The target is a DUF3833 family protein from Nitrotoga.

Target sequence: MSGCFQQIVLVTSLLMSLAAHSQSEEKAFVPDEVFAGRSEGKGEMQLFLGKNRPFTVESLGATQADGRFKLEQNVQFEGEPVQSRSWMIWQTTPGHYTATLTEASGLVVGHTEGSRLTLRYPLNNWGLVMHQILDLTHDGKTVLNYGSIRFLGIPIGQLRETIQLTH

Starting minibinder sequence: MDDEFDFSEDFFYELEGDDGTVLRSLISALLFLIERMMDEDEFEDEEERELLIDAAEVLRREIVRYFRRLRRKRQ

Backbone model:
């Protein structure tokens, strides 16, 4: 099924395949542990009917004195200047997270299920919403990040990113 | 806000198919409006932005209606 990776962005079918691959040594997705220290991402973003826009992300994550987790990122789309963004992440109940993000117009909400983190946040005040699924690989060294940009539920763009962890 | 419309493999199939020309055109028009609205984030005239949002919502409803029609014919 050649469309399996393309459909990860749509939140419906890939979860079962990844869960089967991680059965014996699955690590739970804990953002504070997964993103601690340095990491490097490489991916591409595509609005529907538009060109793929390759990008890289350099990240540095650290727990703060108040217990919240800060993740600082430098994002660079091919041919464009580096842009910085910052997350501040905290757990609201077991397995549930809230965050602020520089580019988000409201709070990020997230939850974990096994080795998967799911995120949702508004990009603006008039209907653009990001949906992301982040899957930690069974060896704990890579995160597969799939995003869907939606306008009032209609997917108008997608992103795919592979994040290499230093731990 | 109708965030619960569930786009699936069927949506992409119809979008890329022979009968998807109108659907692709509607989505292209929607993307144009979205890009316009993004450029107007610092616009002082909120009424203009609200009109563009209203137009985008009309296109959204037409996209959903047209997609459902295509899916019904296929199934």
């Amino acid at each position: 099924m050649s469309g399996c990776f393309q459909q990860i962005v749509l939140v419906t079918s890939l979860l079962m395949s990844l869960a089967a691959h991680s059965q014996s040594e699955e690590k739970a997705f804990v953002p504070d542990e997964v993103f601690a220290g340095r990491s490097e991402g490489k991916g591409e973003m595509q609005l529907f009917l538009g060109k793929n826009r390759p990008f890289t992300v350099e990240s540095l994550g650290a727990t703060q004195a108040d217990g919240r987790f800060k993740l600082e990122q430098n994002v660079q789309f091919e041919g464009e200047p580096v842009q910085s963004r910052s997350w501040m992440i905290w757990q609201t109940t077991p397995g549930h997270y809230t965050a602020t993000l520089t580019e988000a117009s409201g709070l990020v909400v997230g939850h974990t299920e096994g080795s998967r983190l799911t995120l949702r946040y508004p990009l603006n005040n008039w209907g653009l919403v990001m949906h992301q699924i982040l899957d930690l690989t069974h060896d704990g060294k890579t995160v597969l990040n799939y995003g869907s940009i939606r306008f009032l539920g209609i997917p108008i763009g997608q992103l795919r990113e592979t994040i290499q962890l230093t731990h | 806000m109708d965030d619960e419309f569930d786009f699936s493999e069927d949506f992409f199939y119809e979008l890329e198919g022979d009968d998807g020309t109108v659907l692709r055109s509607l989505i292209s028009a929607l993307l144009f409006l979205i890009e316009r609205m993004m450029d107007e984030d610092e616009f002082e005239d909120e009424e203009e932005r609200e009109l563009l949002i209203d137009a985008a919502e009309v296109l959204r409803r037409e996209i959903v209606r047209y997609f459902r029609r295509l899916r019904r014919k296929r199934q």

All structures and outcomes here are computed by a prediction model, not measured, so real binding may differ.

Step 1 puts Asp3Gln and Leu31Phe into the starting binder, our initial template. Asp3, in the N-terminal loop, grazes the target's Leu152 and Gly153, while Leu31 on helix 2 rests against target Phe48 and Ile156. The pair is predicted to destabilize the complex. No reliable binding mode emerges, so crowding by the larger ring at 31 is only a guess.

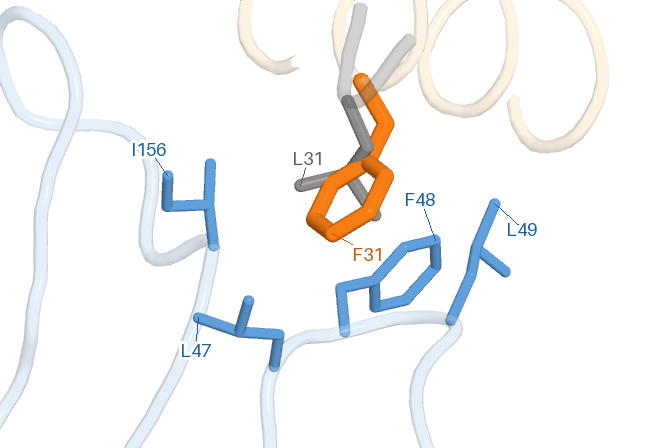
Leu31Phe, with the old side chain in gray, the new one in orange and target residues, including Phe48 and Ile156, in blue. Here and below, any dashes link polar atoms that lie close in one sampled model; some don't hold up in repeat predictions, and the text doesn't count them.

Step 2 tries Glu9Leu on helix 1 and Ile27Phe on helix 2. Glu9 only brushes target Gln7, and Ile27 has no lasting contact. Together they are predicted to stabilize the complex, and this design becomes the template. The binder shifts: both new side chains meet target Phe48, Phe27 also reaches target Ile154, and binder Tyr13 gains a hydrogen bond to the backbone of target Leu49. Covering Phe48 with nonpolar groups probably helps, though neither mutation can take the credit alone.

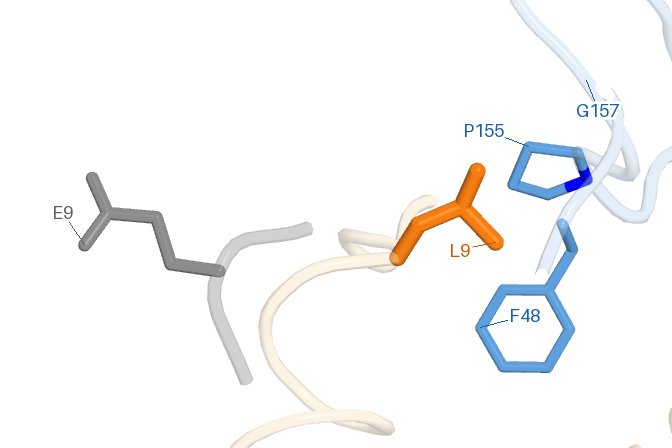
Glu9Leu near target Phe48, Pro155 and Gly157, with the old binder laid onto the new pose.

Step 3 combines Leu9Phe with Arg60Met. Leu9 sits on target Phe48, and Arg60 on helix 3 lies along target Phe151, Leu152 and Ile154, hydrogen bonding to the Leu152 backbone. The predicted result is a strongly destabilized complex, with no dependable placement of the binder. Methionine cannot replace arginine's hydrogen bond, and phenylalanine may be too bulky at 9.

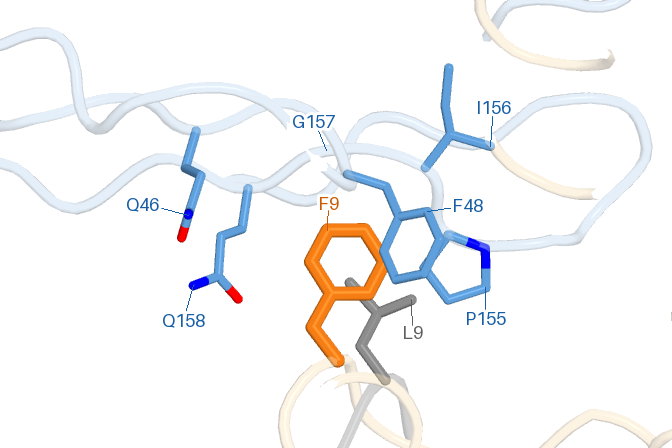
Leu9Phe among target Phe48, Pro155, Gly157 and Gln158.

Step 4 makes Asp2Glu and Ile53Asn. The loop residue Asp2 has no steady partner, whereas Ile53 on helix 3 leans on target Trp126. These mutations are predicted to destabilize the complex, and the pose becomes uncertain. A small polar amide is plausibly a poor substitute for hydrocarbon against an indole ring.

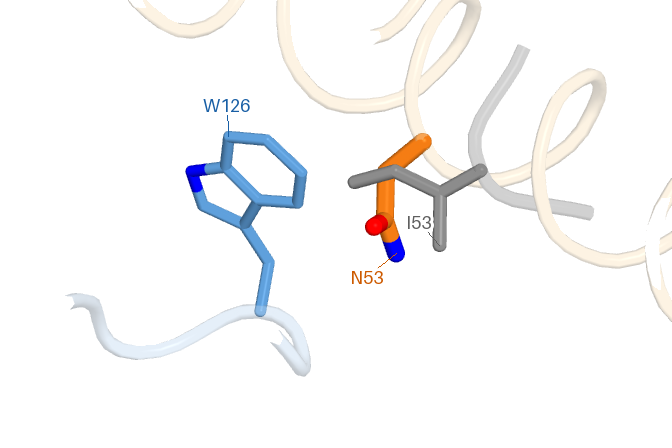
Ile53Asn beside target Trp126.

Step 5 changes helix 2 with Leu30Ile and Met38Val. Leu30 touches target Phe151, and Met38 reaches target Cys4, Ile8, Trp126 and Leu128. The complex is predicted to be much less stable, and its geometry is unresolved. Both replacements are beta-branched, which suits a helix less well, and valine lacks methionine's reach, but their effects cannot be separated here.

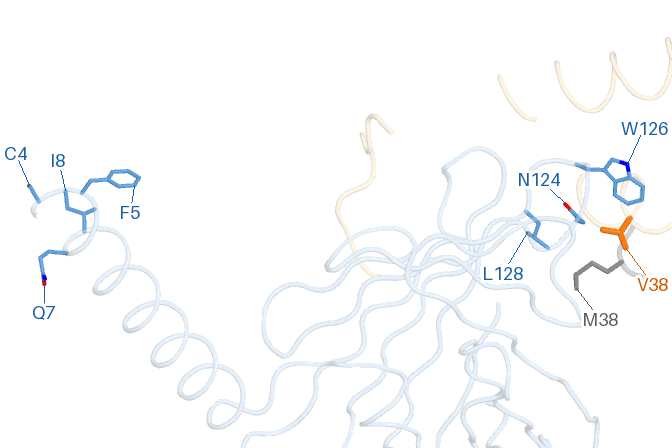
Met38Val with target Cys4, Ile8, Trp126 and Leu128.

Step 6 pairs Glu40Asn with Arg60Phe. Glu40 is a loop residue without steady target contact, while Arg60 lines target Phe151, Leu152 and Ile154 and bonds to the Leu152 backbone. A large destabilization is predicted, with no trustworthy pose. Both hydrophobic replacements of Arg60 have fared badly, each alongside another mutation, which suggests that its polar tip matters.

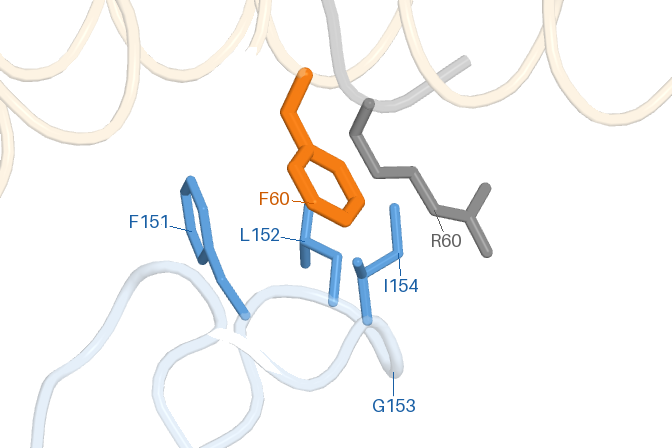
Arg60Phe next to target Phe151, Leu152, Gly153 and Ile154.

Step 7 brings in Arg24Glu, Ala56Gly and Ile63Arg. Arg24 on helix 2 skims target Leu49; on helix 3, Ala56 meets target Phe151 and Ile63 meets target Ile154. The trio is predicted to destabilize the complex severely. There are no reliable new contacts to inspect, but glycine may loosen the helix, and arginine at 63 would put a charge against a nonpolar patch.

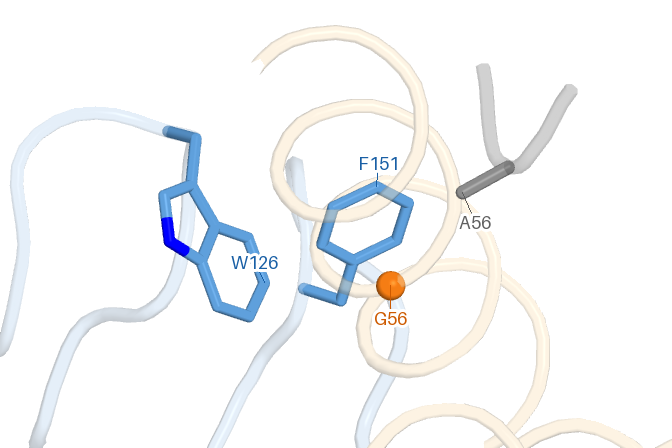
Ala56Gly near target Trp126 and Phe151, with the variant laid onto the template's pose.

Step 8 tests Phe27Tyr, Leu30Ala and Glu40Asp. Phe27 bridges target Phe48 and Ile154, Leu30 contacts target Phe151, and Glu40 has no regular partner. Predicted stability falls sharply, and the binder cannot be placed with confidence. Burying a hydroxyl at 27 could be costly, as could trimming away most of the side chain at 30.

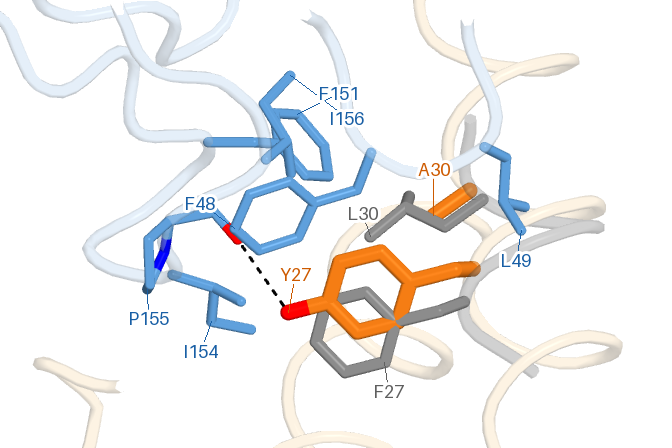
Phe27Tyr and Leu30Ala with target Phe48, Phe151 and Ile154.

Step 9 introduces Leu31Tyr, Ile34Val and Glu40Ser. Leu31 touches target Phe48 and Ile156, and Ile34, a turn along helix 2, sits among target Trp126, Leu128, Phe151 and Ile156. Glu40 is off the interface. This set is predicted to destabilize the complex. Tyr31 trades target Ile156 for Leu47, Val34 no longer reaches Leu128, and binder Tyr13 and Arg60 lose their hydrogen bonds to the target backbone. New contacts from binder Leu30 and Met37 apparently do not compensate for a less favorable seating of the helix.

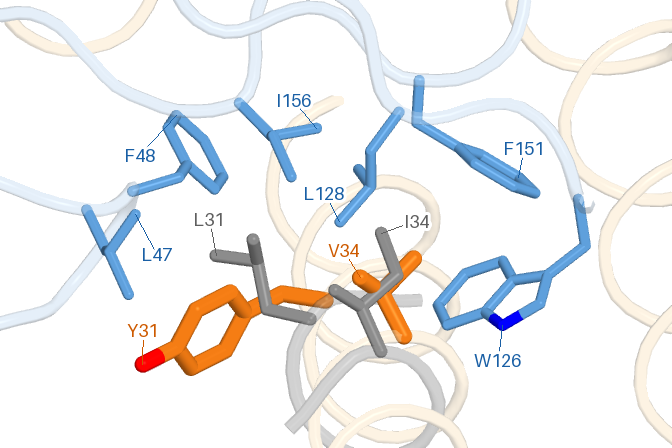
Ile34Val and Leu31Tyr with target Leu47, Phe48, Leu128 and Ile156.

Step 10 applies Leu30Ile with Met38His. In the template, Leu30 lies on target Phe151 and Met38 spans target Cys4, Ile8, Trp126 and Leu128. The variant is predicted to destabilize the complex greatly and has no settled pose. Histidine may be too polar for that site, but Leu30Ile, shared with step 5, is an equally good suspect.

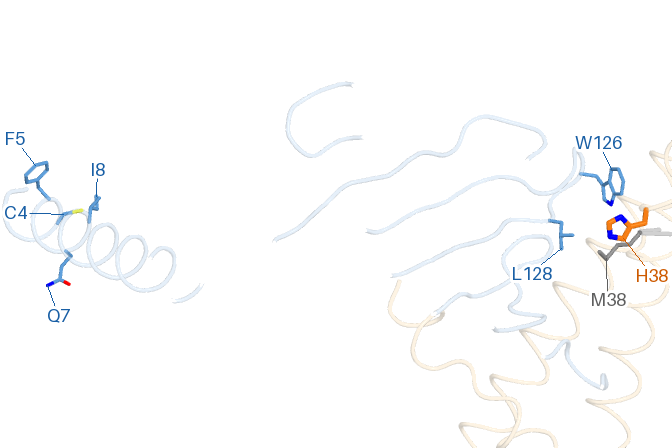
Met38His with target Cys4, Ile8, Trp126 and Leu128.

Step 11 makes Phe5Leu and Ile34Phe. The binder's Phe5, in the N-terminal loop, rests on target Ile154, and Ile34 contacts target Trp126, Leu128, Phe151 and Ile156. The prediction is a destabilized complex. Both new residues keep those partners, and the Leu5 backbone even bonds to target Arg150, among other gains. However, binder Met38 loses target Leu128, and binder Arg60 loses target Phe151 and its hydrogen bond to Leu152. The larger ring may be displacing its neighbors.

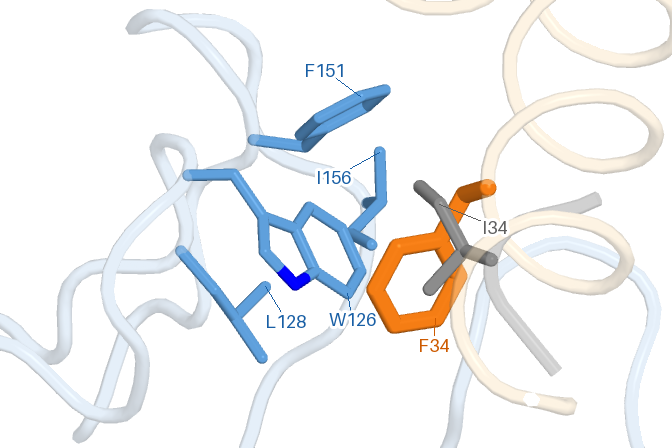
Ile34Phe among target Trp126, Leu128, Phe151 and Ile156.

Step 12 combines Met1Pro, Arg24Ser and Ala56Lys. Met1 and Arg24 make glancing contact with target Leu152 and Leu49, respectively, and Ala56 sits against target Phe151. These changes are predicted to destabilize the complex heavily, leaving the binding mode in doubt. A long, charged lysine probably fits poorly where a methyl group met the ring, although the other mutations may contribute.

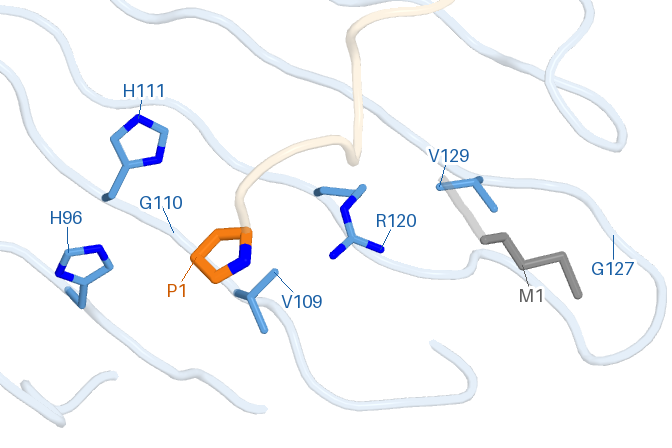
Met1Pro with target His96, Val109, His111 and Arg120, the variant laid onto the template's pose.

Step 13 tries Leu31Val, Ile34Tyr and Ile53Tyr. On the target, Leu31 contacts Phe48 and Ile156, Ile34 contacts Trp126, Leu128, Phe151 and Ile156, and Ile53 contacts Trp126. The combination is predicted to stabilize the complex, so all three mutations join the template. Val31 keeps Ile156, Tyr34 hydrogen bonds to target Asn124 while lying on Leu128 and Phe151, and Tyr53 spans target Trp126 and Leu152. In the binder's loop, the Phe5 backbone bonds to target Arg150, and Phe7 moves from target Pro155 to His131 and Gln132.

Tyrosine at 34 offers a hydrogen bond that valine and phenylalanine could not, and the smaller residue at 31 may make room for it. That remains an inference, since the three arrive together.

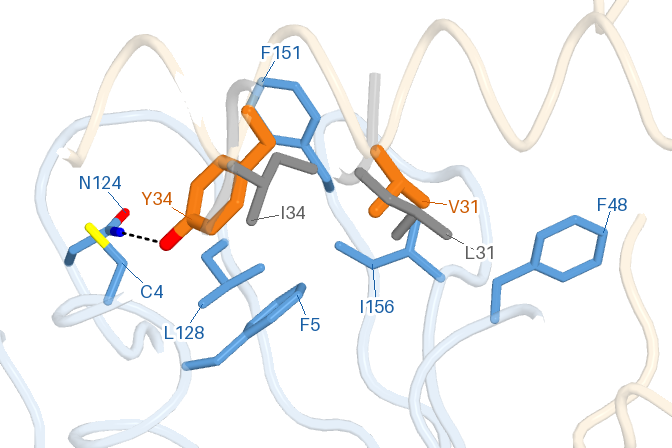
Ile34Tyr and Leu31Val with target Phe48, Asn124, Leu128, Phe151 and Ile156.

Step 14 pairs Phe12Leu on helix 1 with Ser28Thr on helix 2. Phe12 lies on target Pro155, and Ser28 hardly reaches target Phe48 and Leu49. The complex is predicted to be stabilized, and both mutations are carried forward. Leu12 now contacts Phe48 and Thr28 settles against Leu49, although binder Tyr13 gives up its packing there. Threonine's extra methyl group and leucine's more compact shape plausibly suit this nonpolar patch.

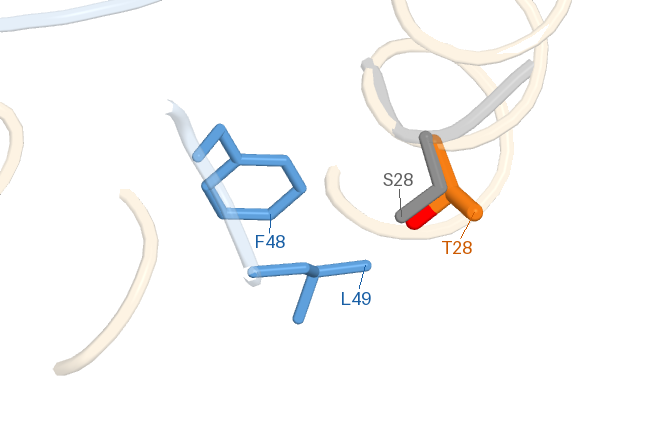
Ser28Thr beside target Phe48 and Leu49.

Step 15 makes Met37Ser and Met38Phe at the end of helix 2. Both methionines touch target Trp126, and Met37 also touches target Phe151. The pair is predicted to destabilize the complex strongly, and no convincing pose is found. Serine is probably too short and polar to cover those rings, and a rigid phenylalanine may fit less easily than methionine.

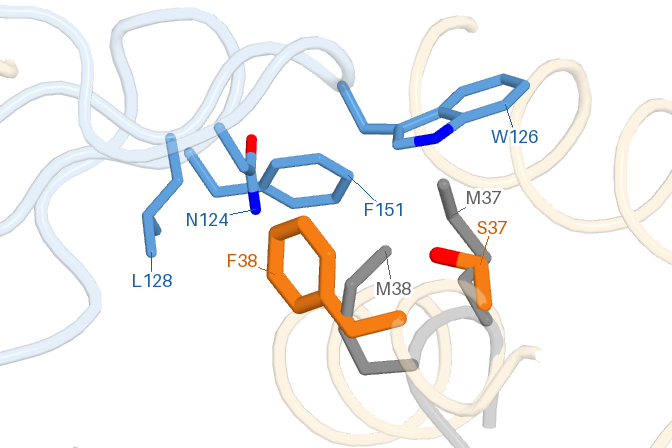
Met38Phe and Met37Ser near target Trp126 and Phe151, with the variant laid onto the template's pose.

Step 16 tests Phe5Leu with Val64Phe. Binder Phe5 covers target Ile154 and Pro155 and bonds through its backbone to target Arg150, while Val64 on helix 3 just grazes Ile154. The predicted effect is destabilizing. Phe64 gains contact with target Gly153 and Ile154, and binder Asp10 bonds to target Gln158, but Leu5 has no steady contact and binder Asp2 and Asp6 lose their backbone bonds to Arg150. Loosening the loop seems to outweigh the gains. Leu5 stayed in contact in step 11, so competition from Phe64 for Ile154 may play a part.

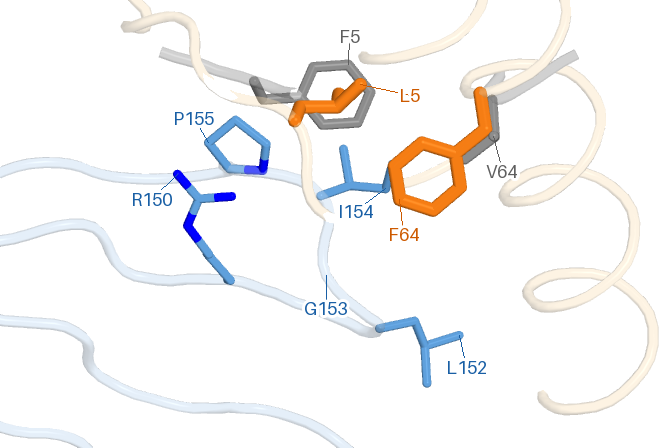
Phe5Leu and Val64Phe with target Arg150, Gly153, Ile154 and Pro155.

Step 17 introduces Met38Val and Glu46Asn. Met38 now touches only target Trp126, which Glu46 on helix 3 also brushes. Predicted stability is essentially unchanged, and the template stays as it is. Val38 keeps the Trp126 contact, and Asn46 has no steady partner. Valine thus seems adequate at 38, which points toward Leu30Ile as the trouble in step 5, though the template has changed since then.

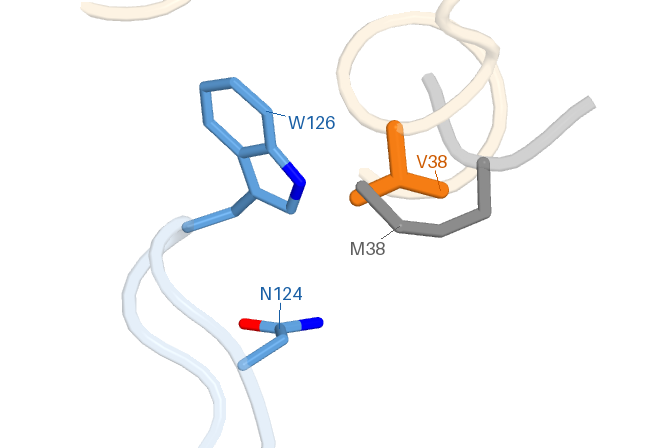
Met38Val beside target Asn124 and Trp126.

Step 18 combines Phe5Leu, Met37Ser and Glu46Lys. Binder Phe5 engages target Arg150, Ile154 and Pro155, Met37 lies across target Trp126 and Phe151, and Glu46 skims Trp126. A large destabilization is predicted, with no clear pose to explain it. Phe5Leu and Met37Ser both appear in earlier unfavorable variants, so reduced hydrophobic coverage is a reasonable guess.

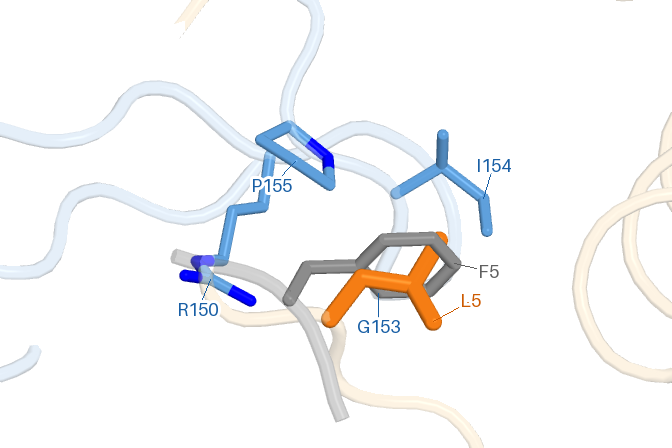
Phe5Leu near target Arg150, Gly153, Ile154 and Pro155.

The best design overall is the template from step 14, carrying Glu9Leu, Phe12Leu, Ile27Phe, Ser28Thr, Leu31Val, Ile34Tyr and Ile53Tyr. Its interface is modelled with confidence, and its complex is predicted to be far more stable than the starting one.

Final sequence: MDDEFDFSLDFLYELEGDDGTVLRSLFTALVFLYERMMDEDEFEDEEERELLYDAAEVLRREIVRYFRRLRRKRQ

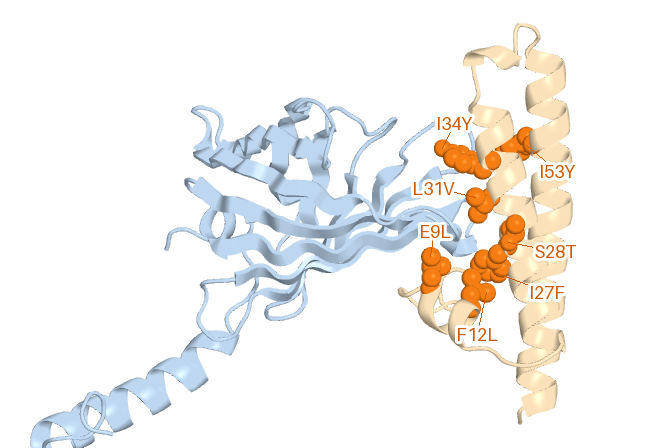
The whole final complex, with the target in pale blue, the binder in pale orange and side chains that differ from the start as orange spheres.

For this target, the predictions favor broad hydrophobic coverage with a few well-placed hydrogen bonds. Around target Phe48 and Leu49, that means leucines at binder positions 9 and 12, phenylalanine at 27, threonine at 28 and a compact aliphatic residue at 31, with Tyr13 bonding to the target backbone. Around target Trp126 and Phe151, they favor binder Leu30, Met37, a small Ala56 and tyrosines at 34 and 53, with Tyr34 reaching target Asn124. Binder Arg60 and Ile63 cover the target's Leu152 to Ile154 turn, while the N-terminal loop contributes Phe5, Phe7 and backbone bonds to target Arg150.

The predictions disfavor variants with rings at 9 or 31, hydrophobic replacements for Arg60, small polar residues at 37 or 53, or the substitutions tried at Phe5, Leu30 and Ala56, whereas valine at 38 and asparagine at 46 are tolerated in the final design. Because every mutation is tested in company, these are preferences inferred from combinations.